User: The target is ribosomal RNA large subunit methyltransferase H from Spirochaetota.

Target sequence: MKKKIIIAAVGNLTQSWAVIADDYIRRIERVFTLETIIIRENRLPPENSGGYEKELQKIFFSLIPSKAGLGVCSPEGKSLDSPGFSRLIFSQFEKNDCLVFAVGGGQGIPEAVKKKADTILSFSNMVFPHMLFRIMLFEQIYRAITIRNHHPYHK

Starting minibinder: QSPFERQASIIRPVFQALIKYLREKLDAIDDSRDARQLQADIRALESLLERLDNGDEEALDELPEAFERIFDRWFGQ

Backbone model:
């Protein structure tokens, strides 16, 4: 049974963005079961209300299986190089059959979710459009697989 | 590996994938004005990647904006 990666992300996803990610998804799915879950912001309380963070936290916790590793993507997180990210993924799968990557919206990830994270990750100090960041995450997951398998994709 | 080189190594493959999909779209375009615009967009991204490969740190700052502009033009909505 393949190990499972869940990418839980805040924000609407248009069909157009899936086209760019498709090649990476197909490559990743040779090794992992990959599930993408979109948390729709129009189903949340207004961002400036006290309910937004609490409802978002409740949703994230409902999406995380009881025996799953949790990585949170946030600007203050540790910047790992690609071999470090590969070791992180595969070390998590030594303990769990599922690894969840949580990606926030404009208000970021609720603190309670960050506190529960096994690791907090950052790919760059720069601000990226939401869809570019998601594609970067897919690319790094595929690259992590190739590093584990000694494939020349990672130079 | 410097912070610049690490960031460049992350962003380069993403933009290479974008260029691939733009070239597939170019092959299907019949309208000469659209084809010229799309080819200009592809050349702009390739130029930024070449600058990135030559150590031009400003290319890192320009790539997100270029991506957003070009993606909205061809994949928006």
């Amino acid at each position: 049974m393949k190990k499972k990666i869940i990418i839980a992300a805040v924000g609407n996803l248009t069909q157009s963005w899936a086209v760019i990610a498709d090649d990476y998804i197909r490559r990743i799915e040779r090794v992992f079961t990959l599930e993408t879950i979109i948390i729709r912001e129009n189903r949340l309380p207004p961002e400036n209300s006290g309910g937004y963070e609490k409802e978002l936290q409740k949703i994230f916790f409902s999406l995380i299986p009881s025996k799953a590793g949790l990585g949170v993507c946030s600007p203050e997180g540790k910047s790992l190089d690609s071999p470090g990210f590969s070791r992180l993924i595969f070390s998590q799968f030594e303990k769990n059959d599922c690894l969840v990557f949580a990606v926030g919206g404009g208000q970021g990830i609720p603190e309670a979710v960050k506190k529960k994270a096994d690791t907090i990750l950052s790919f760059s100090n720069m601000v990226f459009p939401h869809m570019l960041f998601r594609i970067m995450l897919f690319e790094q997951i595929y690259r992590a697989i190739t590093i584990r398998n000694h494939h020349p994709y990672h130079k | 590996q410097s912070p610049f080189e690490r960031q460049a190594s992350i962003i380069r493959p993403v933009f290479q994938a974008l260029i691939k999909y733009l070239r597939e779209k170019l092959d299907a375009i019949d309208d000469s004005r659209d084809a010229r615009q799309l080819q200009a967009d592809i050349r702009a991204l390739e130029s930024l990647l070449e600058r990135l490969d030559n150590g031009d740190e400003e290319a890192l700052d320009e790539l997100p904006e270029a991506f957003e502009r070009i993606f909205d033009r061809w994949f928006g909505q």

Expert: The structures and outcomes here are all computed predictions, untested by experiment.

User: What happens to binding if we go with P13Y+Y21M in the binder?

Expert: It is predicted to weaken, so the starting design remains our reference. There, binder P13 rests against target E139 and its backbone hydrogen-bonds to target Y24, while binder Y21 touches target V19. The mutant cannot be placed reliably, so its new contacts are unknown.

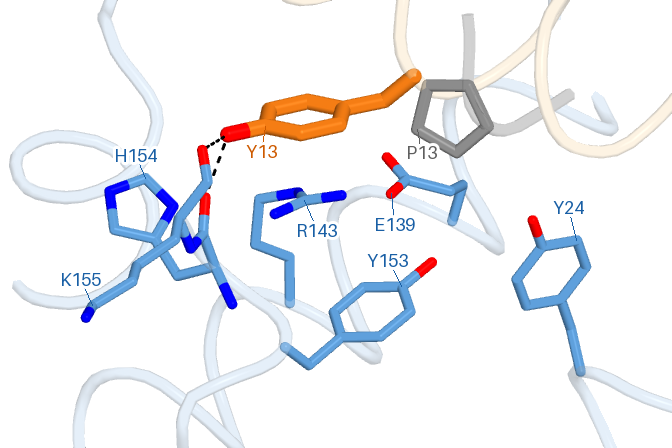
P13Y near target Y24, E139 and R143, with the old side chain gray, the new one orange and target residues blue. Dashes in these pictures mark polar contacts in a single prediction; the text goes by what most predictions agree on, which may be fewer bonds.

User: If we introduce P13N+P64R, should we expect the binder to improve?

Expert: No, expect a decline. Both prolines, in helices 1 and 3, give way to polar side chains, and P64 normally lies against target F128. Arginine may suit that aromatic neighbor poorly, but no dependable complex emerges to show it.

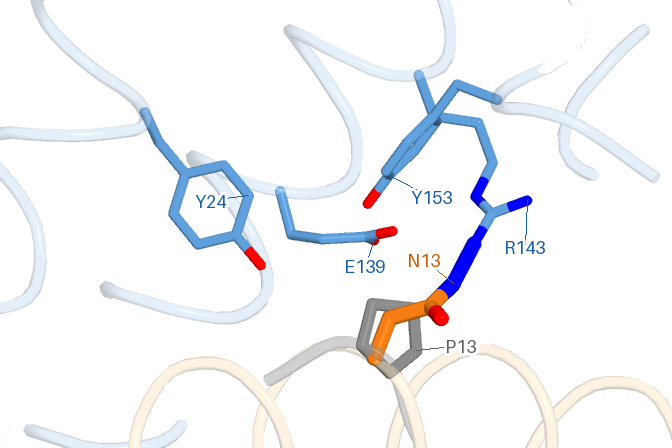
P13N beside target Y24, E139 and R143.

User: Claim: P13K+F71M and the reference bind about equally. True or false?

Expert: False; the mutant is predicted to bind worse. It gives up the proline and the helix 3 ring that meets target S16 and W17. Where the replacements sit is uncertain.

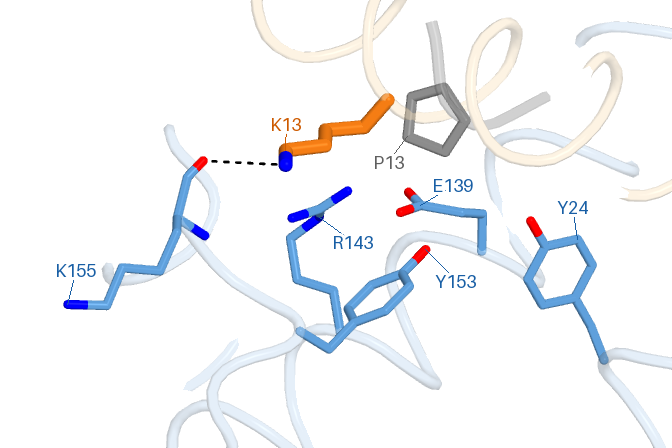
P13K with target Y24, E139 and Y153.

User: What does Q7L+E68H do to binding?

Expert: Predicted binding gets weaker. In the reference, binder Q7 only grazes the target's S124 to M126 loop, and binder E68 leans on target P129. The mutant has no trustworthy placement, leaving the cause open.

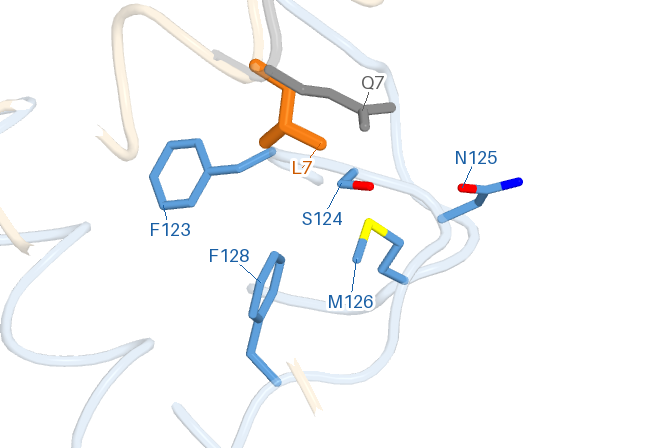
Q7L by target S124, N125 and M126.

User: Should we expect an improvement from P3E+F71H?

Expert: Yes, improvement is expected, and this becomes the reference. Like the phenylalanine, binder H71 lies against target W17, but it adds a hydrogen bond to it and trades target S16 for M131. Elsewhere, binder R6 gains hydrogen bonds to the target backbone at L80 and F123, and binder L18 reaches W17. Position 3 makes no lasting contact before or after, so F71H is the likelier contributor, though it isn't isolated.

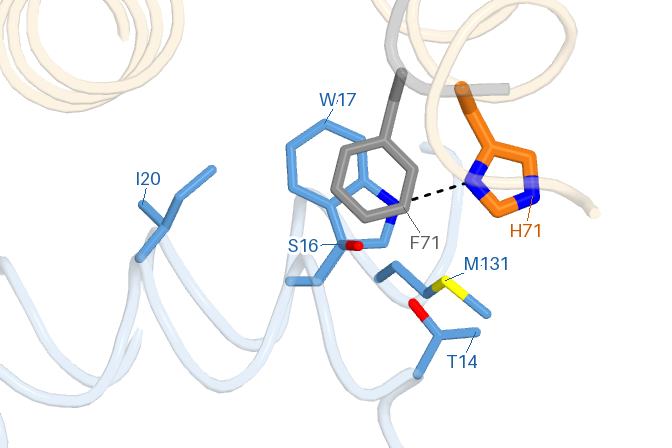
F71H among target S16, W17 and M131.

User: True or false: V14L+F75V binds about as well as this new reference.

Expert: False; its modelled binding is worse. In helix 1, L14 keeps valine's contacts with target I135, M136 and E139 and adds L132, while the smaller V75 in helix 3 loses target W17. Binder F15 and L18 also lose their packing, suggesting that the changed bulk unsettles neighboring residues.

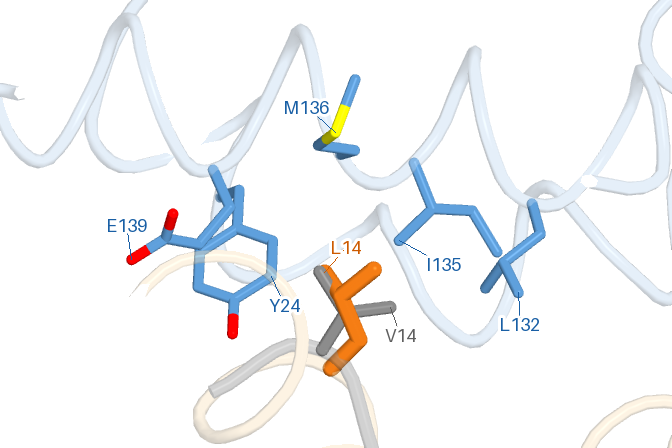
V14L facing target L132, I135 and M136.

User: What happens if we go with Y21H+F67Y?

Expert: Binding is predicted to drop. Binder Y21 covers target V19 and I20, whereas H21 merely brushes I20. Y67 in helix 3 retains target W17 and L132 but loses P129 and M131, and binder H71 loses its hydrogen bond. Both mutations may bring too much polarity to nonpolar surfaces.

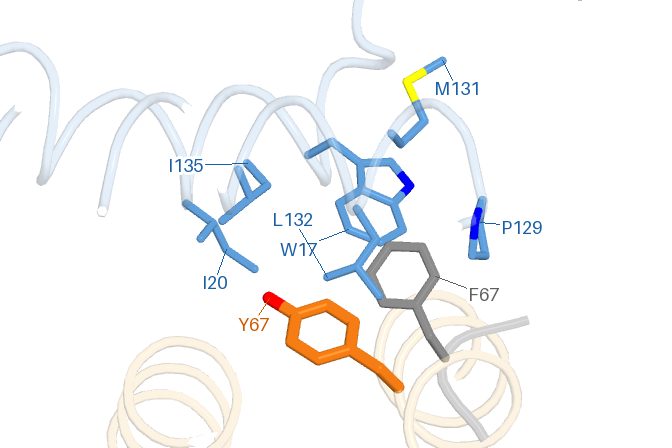
F67Y amid target W17, P129, M131 and L132.

User: Would P64K+F67Y improve the binder?

Expert: No, expect a decline. K64 exchanges proline's packing against target M126 and F128 for a hydrogen bond to the target's V127 backbone, and Y67 again misses M131. The new bond perhaps fails to repay the lost nonpolar contact.

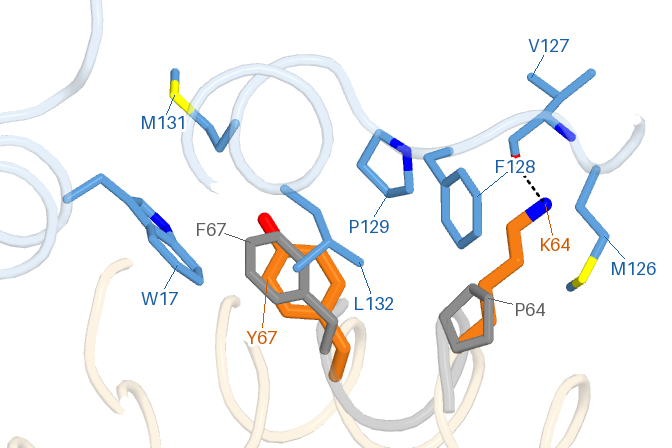
P64K+F67Y with target W17, V127, F128 and M131.

User: Claim: P13Y+Y21T leaves binding about the same. True or false?

Expert: False; the prediction is far worse. The mutations replace helix 1 residues that touch target E139, V19 and I20, and no reliable arrangement results. Tyrosine may be too bulky for proline's spot, or threonine too short to stand in for Y21.

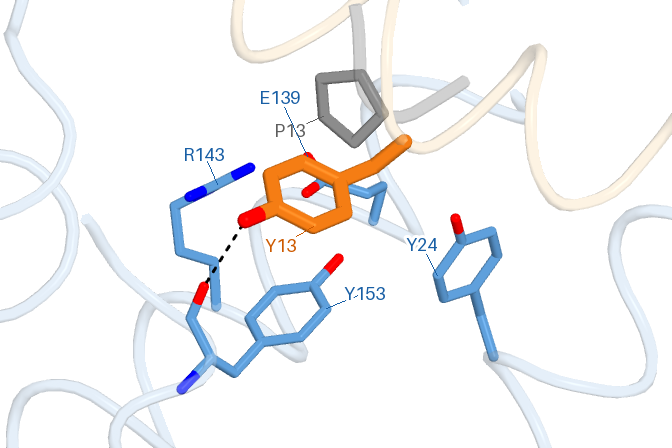
P13Y alongside target Y24, E139 and Y153.

User: How does binding respond to P13H+H71Y?

Expert: It is predicted to weaken sharply. The reference has P13 against target E139 and H71 hydrogen-bonded to target W17. Both replacements are larger, but without a credible complex, crowding is only a guess.

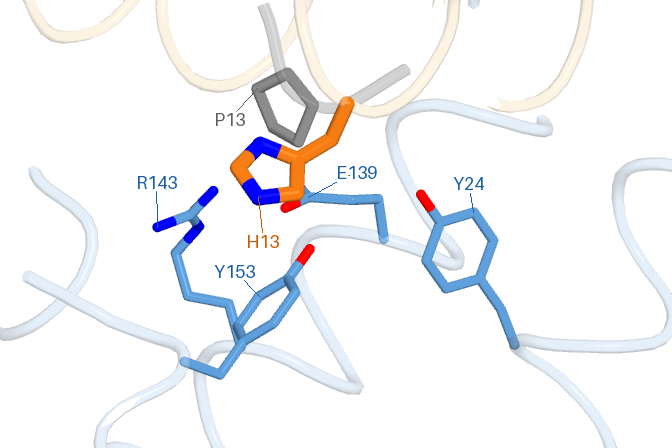
P13H near target Y24, E139 and R143.

User: If we introduce I10S+E68Y, should we expect a gain?

Expert: No, expect a steep decline. Binder I10 in helix 1 nestles against target F123 and Q140, which serine hardly reaches. Nearby, binder R6 loses its hydrogen bonds to the target backbone, and binder Q7 its bond to target S124. Y68 keeps the contact with target P129, so the shrunken position 10 is the stronger suspect.

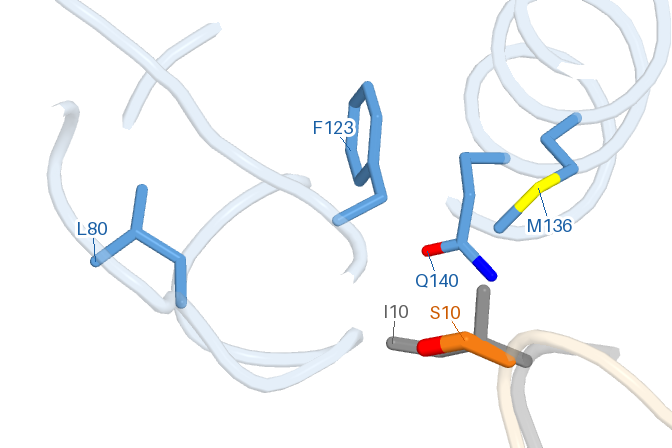
I10S opposite target F123, M136 and Q140.

User: True or false: P13Y+L18F and the reference bind about equally.

Expert: False; computed binding is far worse. Larger rings replace the helix 1 residues that meet target E139 and W17. They may not fit, although the mutant's position is too uncertain to tell.

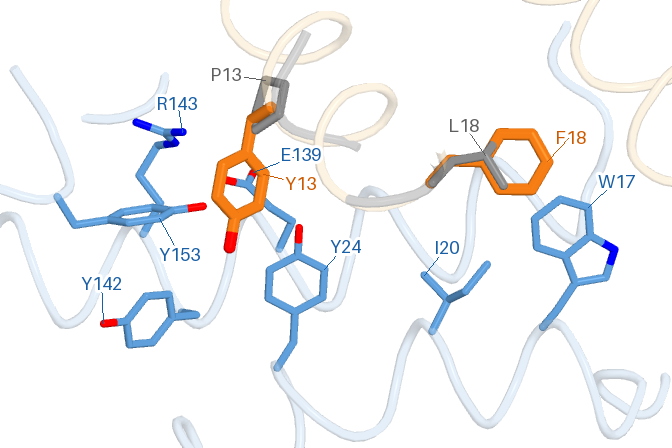
P13Y+L18F laid onto the reference's pose, with target W17, Y24 and E139.

User: What happens to binding with Q16H+H71Q?

Expert: Nothing really; the prediction is roughly unchanged, and the reference stays. Binder position 16 has no stable contact either way. Q71 loses histidine's hydrogen bond and packing with target W17 and only skims target M131. The contacts don't explain the tie, but it suggests that this bond is dispensable.

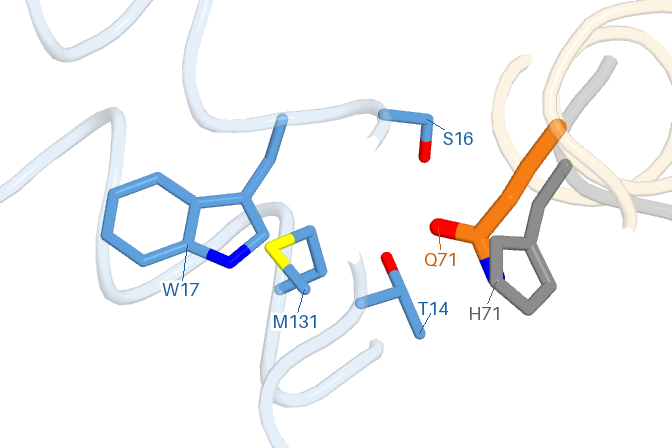
H71Q beside target S16, W17 and M131.

User: Should D61Q+H71N make the binder better?

Expert: Yes, improvement is expected, and both mutations enter the reference. Q61 in helix 3 settles against target M126, which the shorter aspartate scarcely touches. N71 loses target M131 but keeps the hydrogen bond and packing with W17, and binder Q77 now meets target T14. Glutamine's reach may help, though the two effects can't be separated.

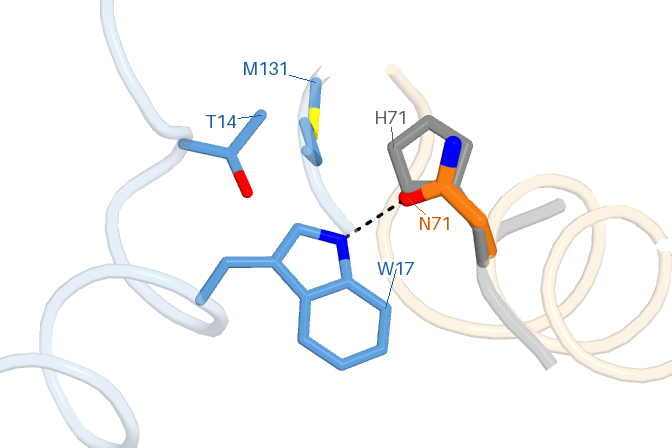
H71N with target T14, W17 and M131.

User: Claim: P13E+F15Y matches that reference. True or false?

Expert: False; it is predicted to bind far worse, with no dependable placement. Judging from the old contacts, E13 could put a negative charge beside target E139, and Y15 a hydroxyl beside the nonpolar target L132.

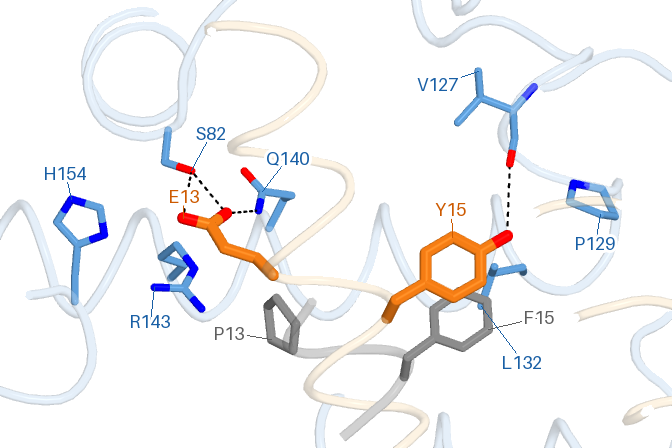
P13E+F15Y with target P129, L132, Q140 and R143.

User: What if we go with Y21R+F75L?

Expert: Modelled binding gets weaker. R21 holds target I20 but loses V19, while L75 keeps target S16 and swaps W17 for I20. Binder F15, L18 and F67 each lose packing too, despite gains elsewhere. The two aromatic rings plausibly help seat the binder on this target helix.

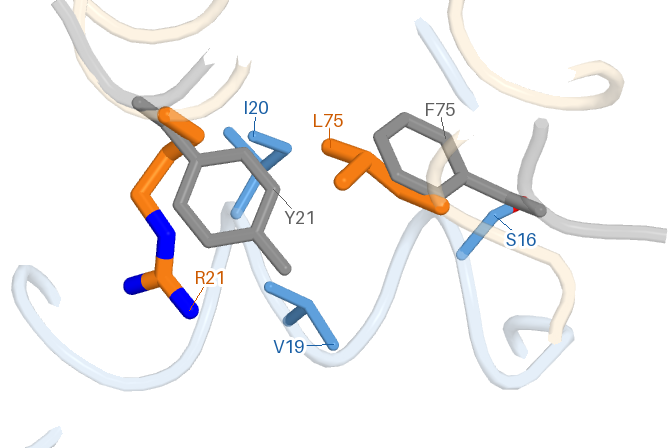
Y21R+F75L near target S16, V19 and I20, with the old binder laid onto the new pose.

User: If we introduce P64I+F67L, should we expect an improvement?

Expert: Yes, the prediction improves, and this becomes the reference. I64 keeps target F128 and exchanges M126 for P129, while L67 preserves phenylalanine's contacts with target W17, P129, M131 and L132. In helix 1, binder Q7, I10 and V14 gain target M126, M136 and L132 respectively, though V14 loses E139 and Q77 loses T14. The aliphatic pair may let both helices fit the nonpolar surface better.

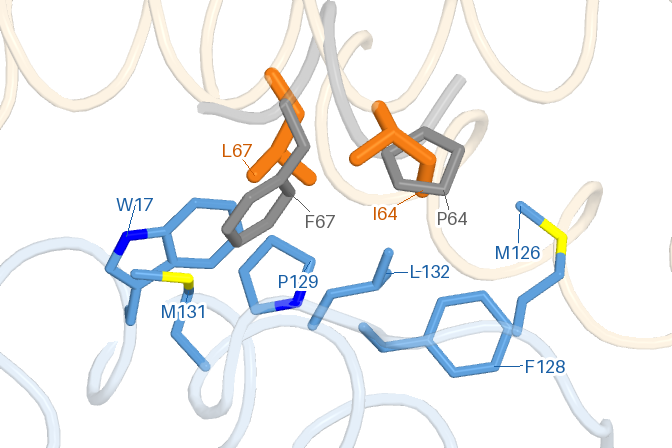
P64I+F67L against target W17, F128, P129 and L132.

User: True or false: I11L+V14I binds about as well as the reference.

Expert: False; predicted binding is far worse. L11 adds target F128 and M136 to its L132 contact, and I14 adds target E139. However, binder F15 loses target L132 and binder A17 loses target Y24. The reshaped side chains may shift helix 1, though the contacts hardly explain so large a drop.

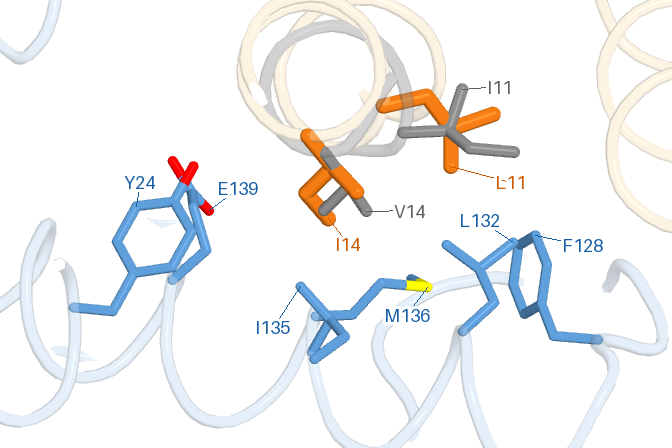
I11L+V14I among target Y24, F128, L132 and M136.

User: Which design comes out best overall?

Expert: The one carrying P3E+D61Q+P64I+F67L+F71N, which is predicted to bind far better than the start and has a confidently modelled interface.

Final sequence: QSEFERQASIIRPVFQALIKYLREKLDAIDDSRDARQLQADIRALESLLERLDNGDEEALQELIEALERINDRWFGQ

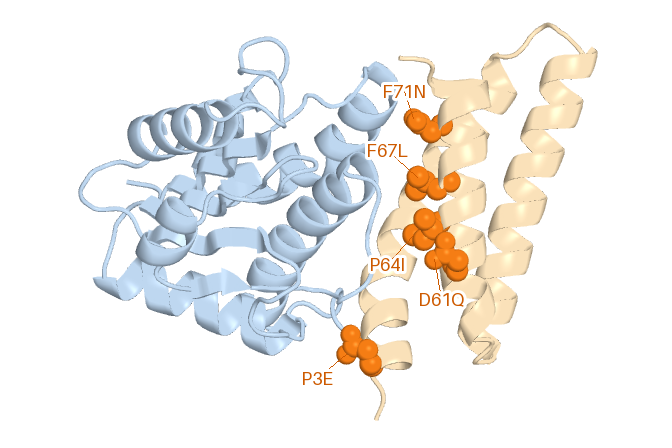
The whole final complex, with the target pale blue, the binder pale orange and side chains that differ from the start as orange spheres.

User: What does this target want from a binder?

Expert: The predictions favor a closely fitted nonpolar center with hydrogen bonds at its edges, although paired mutations make each position's preference an inference. On binder helix 1, that means I10 against target F123 and M136, and I11, V14 and F15 around target L132. At one end, polar R6 and Q7 hydrogen-bond to the target's loops; at the other, aromatic Y21 covers target V19 and I20.

On helix 3, they favor aliphatic I64 and L67 over the target's F128, P129 and L132 patch, Q61 toward target M126, and a compact polar N71 and aromatic F75 beside target W17.

They argue against shrinking binder position 10, enlarging 14, putting a positive charge at 64 or tyrosine at 67, and replacing Y21 or F75. Most consistently, they favor keeping P13, since every mutant lacking it fares worse and has no reliable placement on the target.